# Reading an antibody interface on a HIRAN domain

Our starting design is an antibody Fv, modelled with its heavy chain (HC) and light chain (LC) lying across the strands and neighbouring loops of a HIRAN domain-containing protein from Bacillales. All structures and outcomes here, including any effect on binding, are computer predictions rather than bench measurements.

The target: MGSSGYGAFGNYKQEGNEDLCFNEIKDVALEDVSRQEYLQNKGRLPVLMEEVCVMDSLHNKRIAVKSVHENLLIGYLPTTYSYLLSCMKKGIRYFGQVNYSTESPIPIVKVTLNAED

The starting design: VH: DVQLQESGPSLVKPSQTLSLTCSVTGDSKRRYAVSWIRKFPGNRLEYMGFVFRSGNANYNPSLKSRISITRDTSKNQYYLDLNSVTTEDTATYYCANGVLEYWGQGTLVTVSA VL: DIVLTQSPATLSVTPGNSVSLSCRASQSIDKRLHWYQQKSHESPRLLIKYASELMSGIPSRFSGSGSGTDFTLSINSVETEDFGMYFCQQAGEYTFTFGGGTKLEIK

Predicted structure:
């Protein structure tokens, strides 16, 4: 019977917060990409499927994502993902890949990240 | 560096399911996406699809009704299942990482009665 | 899907001479194109990514150029180990697609 039993707020309360650390972070647009090491050093954006990870520590007080192979900062996660900080303090690390990358009309890089214990 | 190795049967009968395994070793990085690619007789390459470590997969639309790509993270193994095969599925099958930089050695699968 | 057309299908060359291989995309993919070499009984080997970035360990006689829809792989002073198949691959979107290949053979 449809989705009438899945009110957004009710379902959130039932799930609890301990599983948030293991939710997939899908198709998230990175912020401030145009000013970061990757674009500045490579002169281009990351390629599709390039492997990425969340950096071990904050950069400029933000949660930062870098290319694993190039070891260059690509951009920052939106502040809506600041809850990951408590997850990372527990030892959880985040890895994934670039799944969208375009330079026109403005630089946009999207990543999909998953927890790895 | 990562190493990939395909394994599975070299002969499959028409209408059966072709099942292959890709074992990933070396860098022990459980974060790789794994892609499957096949090369037909006549040197045509076809990208079949990929799976993220999370289990989320994306398939070539031409195969979408017949293909399943899955993984077992505890074994660092990735699986290709191709249903209802015909002789036109005879090809060398490769697994590779997401950016297609590291490839397995390939395994020839012949579909024949 | 993005269609890649490679030409010529076969290219015969005497070692020491230079060649250019063409790949044309059915729509703009900017520089999101990769080049592979495949010798008999071997797996494809990534030579160049992003149209012109030479991979580590690939000889400098290989180079790539192009943007948009027209791409070229150049081999300066072909050596005997260079003979084999060459494929282009678009990385502009999922589902990745490959060109039909160019066979480089001894003249």
């Amino acid at each position: 019977m449809g989705s009438s039993g899945y009110g957004a707020f009710g379902n959130y309360k039932q799930e609890g917060n301990e599983d948030l650390c293991f939710n997939e972070i899908k198709d998230v647009a990175l912020e401030d990409v145009s000013r970061q090491e990757y674009l500045q050093n490579k002169g281009r954006l990351p390629v599709l499927m390039e492997e990425v990870c969340v950096m071990d520590s904050l950069h400029n007080k933000r949660i930062a994502v870098k290319s694993v192979h190039e070891n260059l900062l690509i951009g920052y996660l939106p502040t809506t993902y600041s809850y990951l900080l408590s997850c990372m303090k527990k030892g959880i690390r985040y890895f994934g890949q670039v799944n969208y990358s375009t330079e026109s009309p403005i630089p946009i890089v999207k990543v999909t990240l998953n927890a790895e214990d | 560096d990562v190493q990939l190795q395909e394994s599975g049967p070299s002969l499959v009968k028409p209408s059966q399911t072709l099942s292959l395994t890709c074992s990933v070793t070396g860098d022990s990085k459980r974060r790789y996406a794994v892609s499957w690619i096949r090369k037909f007789p006549g040197n045509r390459l076809e990208y079949m699809g990929f799976v993220f470590r999370s289990g989320n997969a994306n398939y070539n639309p031409s195969l979408k009704s017949r293909i399943s790509i899955t993984r077992d993270t505890s074994k660092n193994q990735y699986y290709l299942d191709l249903n209802s095969v015909t002789t036109e599925d005879t090809a060398t099958y490769y697994c590779a990482n997401g950016v297609l930089e590291y490839w397995g050695q390939g395994t020839l699968v012949t579909v024949s009665a | 899907d993005i269609v890649l057309t490679q030409s010529p299908a076969t290219l015969s060359v005497t070692p020491g001479n230079s060649v250019s291989l063409s790949c044309r995309a059915s729509q703009s993919i900017d520089k999101r194109l990769h080049w592979y070499q495949q010798k008999s009984h071997e797996s494809p080997r990534l030579l160049i990514k992003y149209a012109s970035e030479l991979m580590s360990g690939i000889p400098s006689r290989f180079s790539g150029s192009g943007s948009g829809t027209d791409f070229t792989l150049s081999i300066n002073s072909v050596e005997t180990e260079d003979f084999g198949m060459y494929f282009c691959q678009q990385a502009g979107e999922y589902t990745f697609t490959f060109g039909g290949g160019t066979k480089l053979e001894i003249k």

Numbering runs sequentially along each chain, and residues without HC or LC belong to the target.

In the middle, HC Phe50, HC Val99, LC Tyr94 and LC Phe96 gather around the target's Met49. To one side, the heavy chain meets Glu51, Phe95, Asn114 and Glu116. To the other, LC Tyr50 and LC Glu53 hold Arg44. We compare each candidate with the baseline, the best design so far.

## Phenylalanine in place of LC Ala91

LC Ala91, in CDR-L3, only grazes Leu48. With phenylalanine here, the candidate underperforms in silico. The ring does reach Val47, but its bulk may crowd the loop.

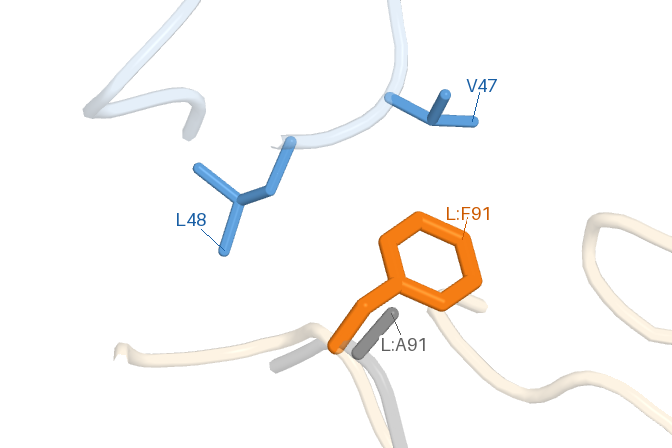
Phenylalanine in place of LC Ala91 near Val47 and Leu48, with the old side chain gray, the new one orange and target residues blue. Only one of the repeated predictions is pictured each time, with dashes for its possible hydrogen bonds; the discussion ignores those that don't recur across predictions.

## Arginine in place of HC Ser54

HC Ser54, in CDR-H2, rests against Asn114. Arginine leaves the candidate level with the baseline. It keeps that contact and hydrogen-bonds to the Ala115 backbone, a gain perhaps offset by the cost of ordering a long side chain. Serine stays.

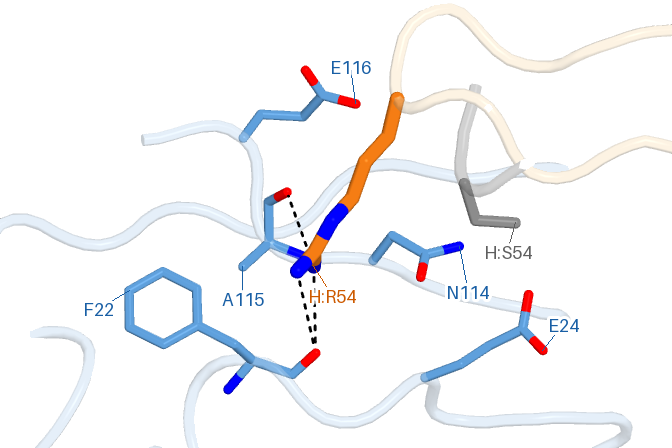
Arginine in place of HC Ser54, beside Glu24, Asn114, Ala115 and Glu116.

## Asparagine in place of HC Gly98

HC Gly98, in CDR-H3, lightly brushes Met49. The asparagine candidate underperforms in silico. It gains a hydrogen bond to the Met49 backbone, but HC Val99 loses its packing there, which looks like a poor trade.

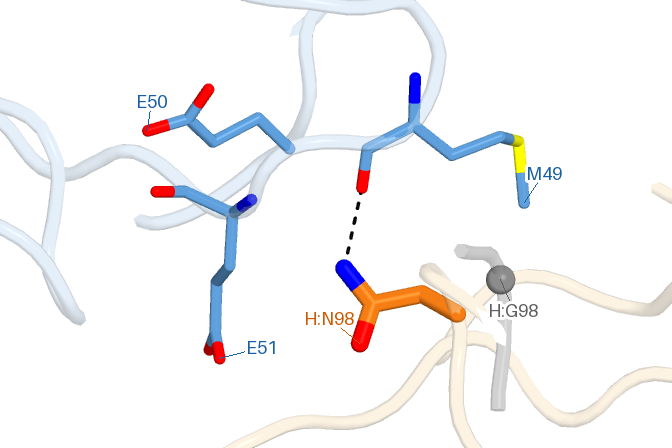
Asparagine in place of HC Gly98, with Met49, Glu50 and Glu51.

## Substitutions at HC Arg31, HC Arg53, LC Glu53 and LC Gly92

We put tyrosine in place of HC Arg31, which lies against Phe95, and aspartate in place of HC Arg53, which skims Glu116. Methionine replaces LC Glu53, the salt-bridge partner of Arg44, and histidine replaces LC Gly92, at the edge of Leu48.

This candidate underperforms badly in silico. Its placement is too uncertain to read contacts. Removing the acid beside Arg44 and adding one near Glu116 are both plausible culprits.

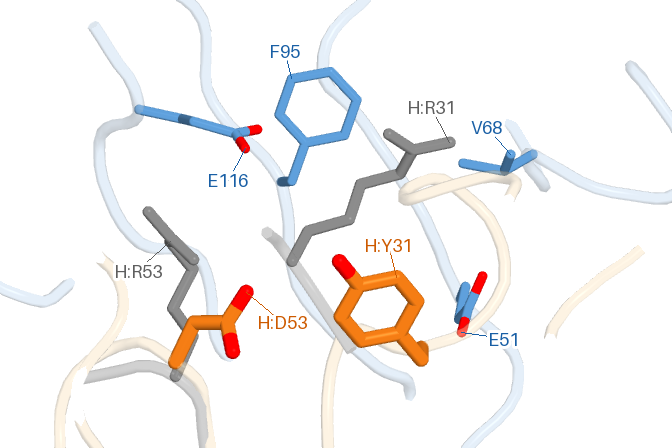
Tyrosine in place of HC Arg31 and aspartate in place of HC Arg53, overlaid on the earlier pose near Glu51, Phe95 and Glu116.

## Methionine in place of LC Tyr94

LC Tyr94, in CDR-L3, leans on Met49 and Asn99. Methionine outperforms it in silico and enters the baseline. Only the Met49 contact remains, so the contacts offer little explanation. Perhaps this greasy spot prefers a side chain without a hydroxyl.

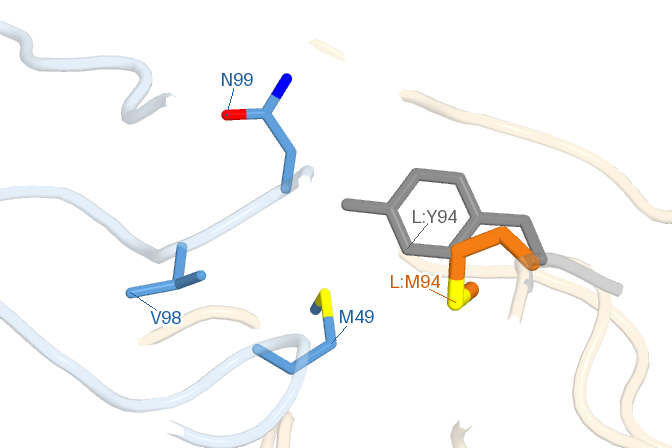
Methionine in place of LC Tyr94, near Met49, Val98 and Asn99.

## Phenylalanine in place of LC Gly92

LC Gly92 has only that faint contact with Leu48. Phenylalanine makes no appreciable difference, and we keep glycine. Although LC Arg32 gains a salt bridge to Glu103, the ring itself hardly engages Leu48, suggesting a tolerant position.

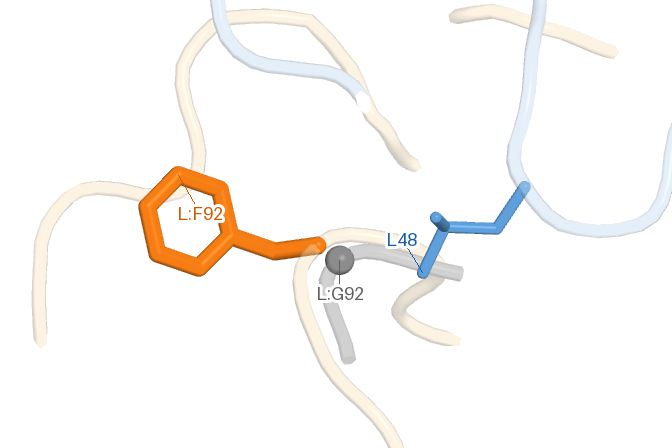
Phenylalanine in place of LC Gly92, next to Leu48.

## Substitutions at HC Tyr32, HC Phe50, LC Arg32 and LC Glu93

Glycine replaces HC Tyr32, which rests on Glu51, and tryptophan replaces HC Phe50, which covers Met49 and Gln97. Isoleucine replaces LC Arg32, hydrogen-bonded to the Ser101 backbone, and tyrosine replaces LC Glu93, marginally touching Leu48.

In silico, the combination underperforms by a wide margin. Tryptophan keeps Met49 but not Gln97, glycine scarcely reaches Glu51, and isoleucine cannot supply the hydrogen bond. These losses probably outweigh a new contact between HC Val99 and Glu50.

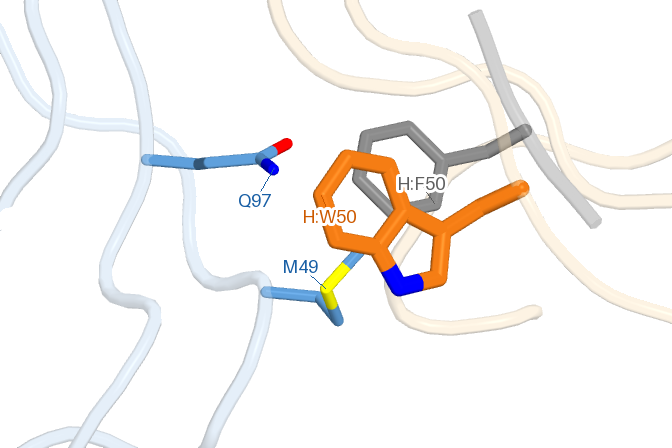
Tryptophan in place of HC Phe50, with Met49 and Gln97.

## Valine in place of LC Glu53

In this baseline, LC Glu53 of CDR-L2 pairs with both Lys42 and Arg44. Valine underperforms severely in silico. Short and uncharged, it hardly reaches Arg44, and a new bridge from HC Arg30 to Glu51 does not compensate. This basic patch appears to need an acidic partner.

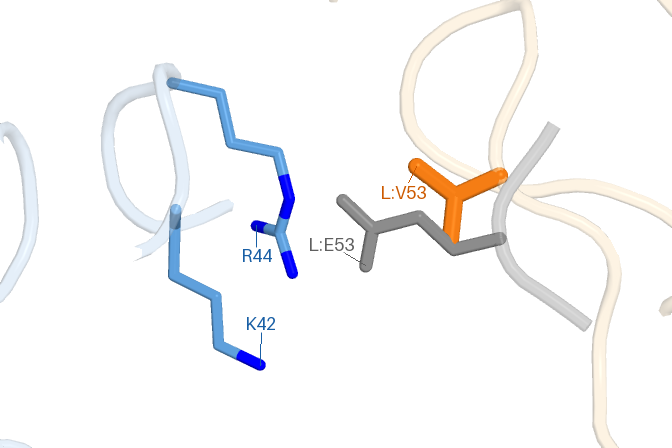
Valine in place of LC Glu53, facing Lys42 and Arg44.

## Alanine in place of HC Ser54

We return to HC Ser54, against Asn114. Alanine performs on a par with it, so the baseline stands. The contact survives, suggesting that the hydroxyl is dispensable.

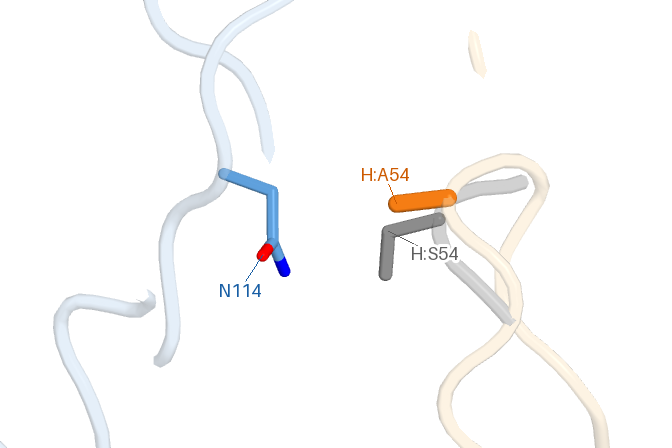
Alanine in place of HC Ser54, beside Asn114.

## Substitutions at HC Arg30, HC Tyr32, LC Tyr50 and LC Phe96

Threonine replaces HC Arg30, currently without a stable partner, and tryptophan replaces HC Tyr32, against Glu51. Aspartate replaces LC Tyr50, which lies along Arg44 and hydrogen-bonds to Glu103. Isoleucine replaces LC Phe96, which covers Leu48 and Met49.

The result heavily underperforms the baseline in silico. Aspartate bridges to Arg44, but the Glu103 bond goes and isoleucine finds no lasting contact. The antibody also moves, taking LC Arg32 away from Ser101 and close to the like-charged Arg44. The new bridge seemingly cannot cover all that.

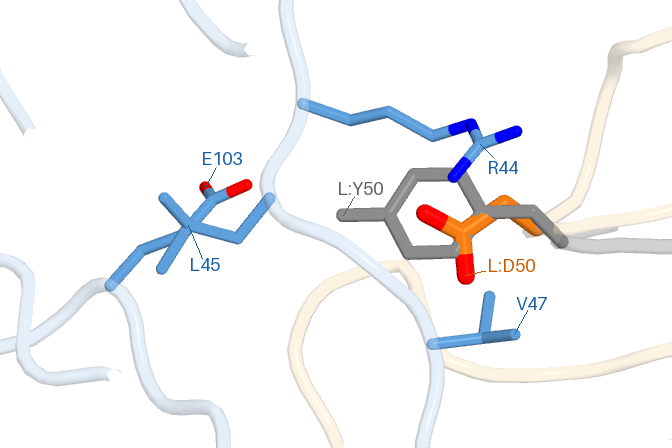
Aspartate in place of LC Tyr50, among Arg44, Leu45, Val47 and Glu103.

## Substitutions at HC Phe52, HC Ser54, LC Arg32 and LC Gly92

Serine replaces HC Phe52, which sits against Phe95, Gly96 and Asn114, and alanine replaces HC Ser54, also against Asn114. Histidine replaces LC Arg32, bonded to the Ser101 backbone, and phenylalanine replaces LC Gly92, near Leu48.

Together they outperform the baseline in silico, and all four carry forward. Histidine preserves the backbone bond, while serine only brushes Gln97. HC Arg53 now bridges to Glu51 and lies against Phe95, possibly using room the old ring occupied. The alanine and phenylalanine were each neutral alone, which points toward the serine, the histidine or a joint effect.

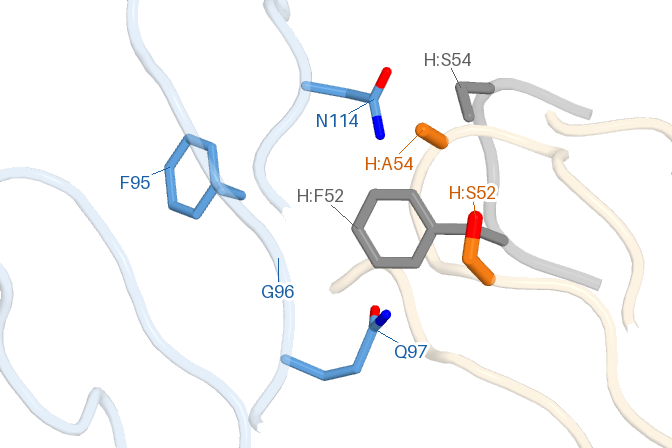
Serine in place of HC Phe52 and alanine in place of HC Ser54, near Phe95, Gly96, Gln97 and Asn114.

## Valine in place of LC Phe96

LC Phe96, in CDR-L3, spans Leu48 and Met49. With valine, the design underperforms in silico. It loses Met49 and just grazes Leu48, so it is probably too short for this hydrophobic surface.

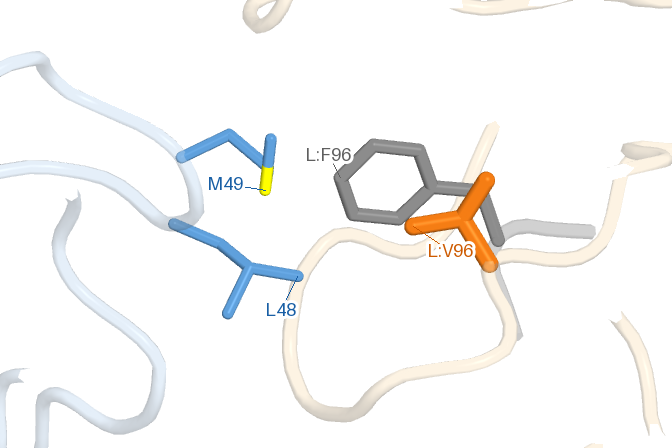
Valine in place of LC Phe96, with Leu48 and Met49.

## Substitutions at HC Arg30, HC Arg53, HC Ala54 and HC Val99

Glycine replaces HC Arg30, now bridged to Glu51, and tyrosine replaces HC Arg53, which pairs with Glu51 and Glu116 and rests on Phe95. Serine replaces HC Ala54, against Asn114, and proline replaces HC Val99, against Met49.

This set underperforms in silico. The antibody settles differently, with serine hydrogen-bonding to Glu24 and Asn114, and proline contacting Met49 and Glu51. The arginines' salt bridges are gone, however, which may be the greater cost.

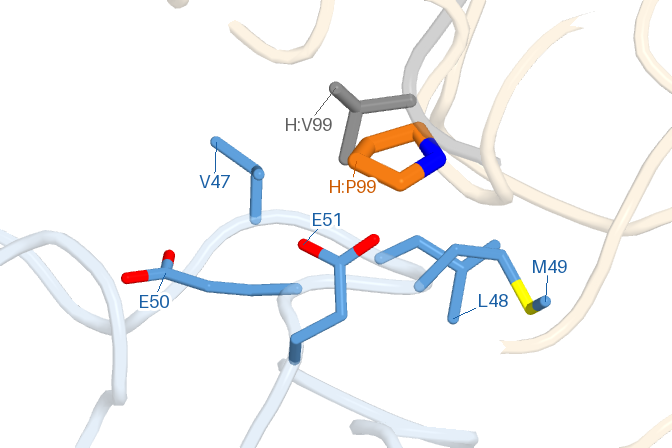
Proline in place of HC Val99, along the stretch from Val47 to Glu51.

## Tyrosine in place of HC Arg53

Now we change only HC Arg53, the partner of Glu51, Glu116 and Phe95. Tyrosine alone underperforms in silico. It hydrogen-bonds to Asp117 but gives up arginine's contacts, suggesting that this acidic patch wants a positive charge.

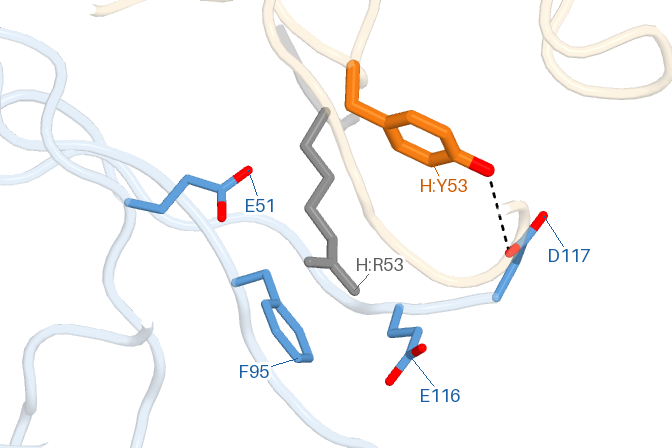
Tyrosine in place of HC Arg53, near Glu51, Phe95, Glu116 and Asp117.

## Substitutions at HC Arg30, HC Arg53, HC Asn56 and LC Phe96

Aspartate replaces HC Arg30 and glutamine replaces HC Arg53, both partners of Glu51. Lysine replaces HC Asn56, hydrogen-bonded to Glu24, and tyrosine replaces LC Phe96, over Leu48 and Met49.

In silico, the candidate underperforms. Lysine bridges to Glu24, but neither aspartate nor glutamine holds the acidic patch, and tyrosine retains only Leu48. Lost charge pairing is a likely contributor, though we cannot separate the effects.

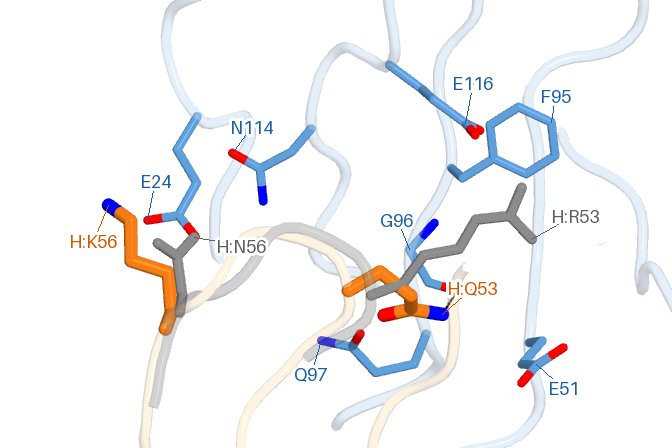
Glutamine in place of HC Arg53 and lysine in place of HC Asn56, with Glu24, Glu51, Gln97 and Glu116.

## Substitutions at HC Arg30, HC Asn56, LC Asp30 and LC Ala91

Histidine replaces HC Arg30, paired with Glu51, and alanine replaces HC Asn56, bonded to Glu24. Tyrosines replace LC Asp30, which skims Thr102 through Ser104, and LC Ala91, which skims Leu48.

Here the design underperforms sharply in silico. The tyrosines add contacts with Ser104, Val47 and Leu48, but the Glu24 bond disappears and histidine offers Glu51 only a hydrogen bond. Crowding at LC position 91 may contribute, as we suspected with phenylalanine.

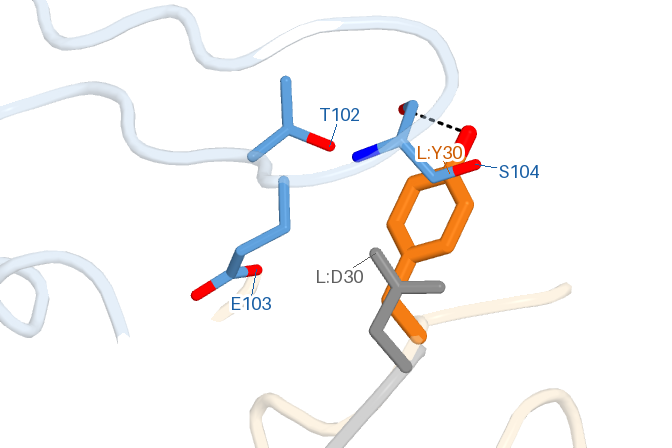
Tyrosine in place of LC Asp30, beside Thr102, Glu103 and Ser104.

## Phenylalanine in place of LC Met94

LC Met94 now rests against Leu48. Phenylalanine matches it in silico, and methionine stays. The ring contacts both Leu48 and Met49, so tyrosine's earlier disadvantage may lie in its hydroxyl rather than its size, although the surrounding design has changed.

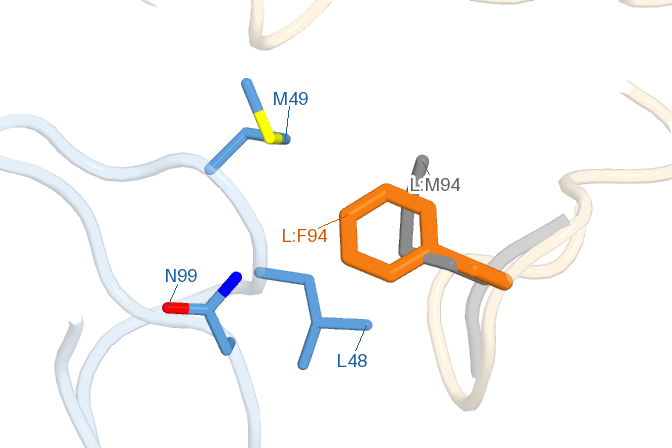
Phenylalanine in place of LC Met94, near Leu48, Met49 and Asn99.

## What this target asks of a binder

The best design carries HC Ser52, HC Ala54, LC His32, LC Phe92 and LC Met94. It far outperforms the start in silico, with a confidently predicted interface.

The final design: VH: DVQLQESGPSLVKPSQTLSLTCSVTGDSKRRYAVSWIRKFPGNRLEYMGFVSRAGNANYNPSLKSRISITRDTSKNQYYLDLNSVTTEDTATYYCANGVLEYWGQGTLVTVSA VL: DIVLTQSPATLSVTPGNSVSLSCRASQSIDKHLHWYQQKSHESPRLLIKYASELMSGIPSRFSGSGSGTDFTLSINSVETEDFGMYFCQQAFEMTFTFGGGTKLEIK

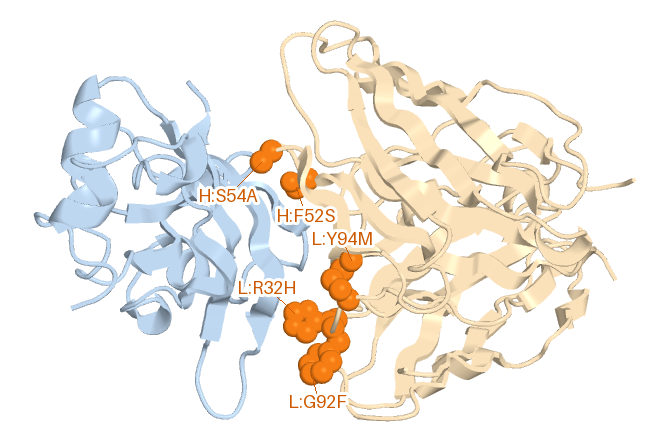
The final complex, with the target pale blue, the binder pale orange and side chains changed from the start as orange spheres.

The predictions favor a hydrophobic centre flanked by complementary charges. Leu48 and Met49 are covered by HC Phe50, HC Val99, LC Phe96 and either methionine or phenylalanine at LC position 94. On the basic flank, Arg44 wants LC Glu53, with LC Tyr50 alongside. On the acidic flank, Glu51 and Glu116 want HC Arg53, supported by HC Arg30.

Hydrogen bonds from LC His32 to the Ser101 backbone and from HC Asn56 to Glu24 complete the interface, though neither is tested alone. HC position 54 and LC position 92 look tolerant.

The predictions argue against removing the key charges, shrinking LC Phe96, or enlarging LC Ala91 or HC Gly98. An added contact is no guarantee of better predicted binding, especially when it displaces an existing one.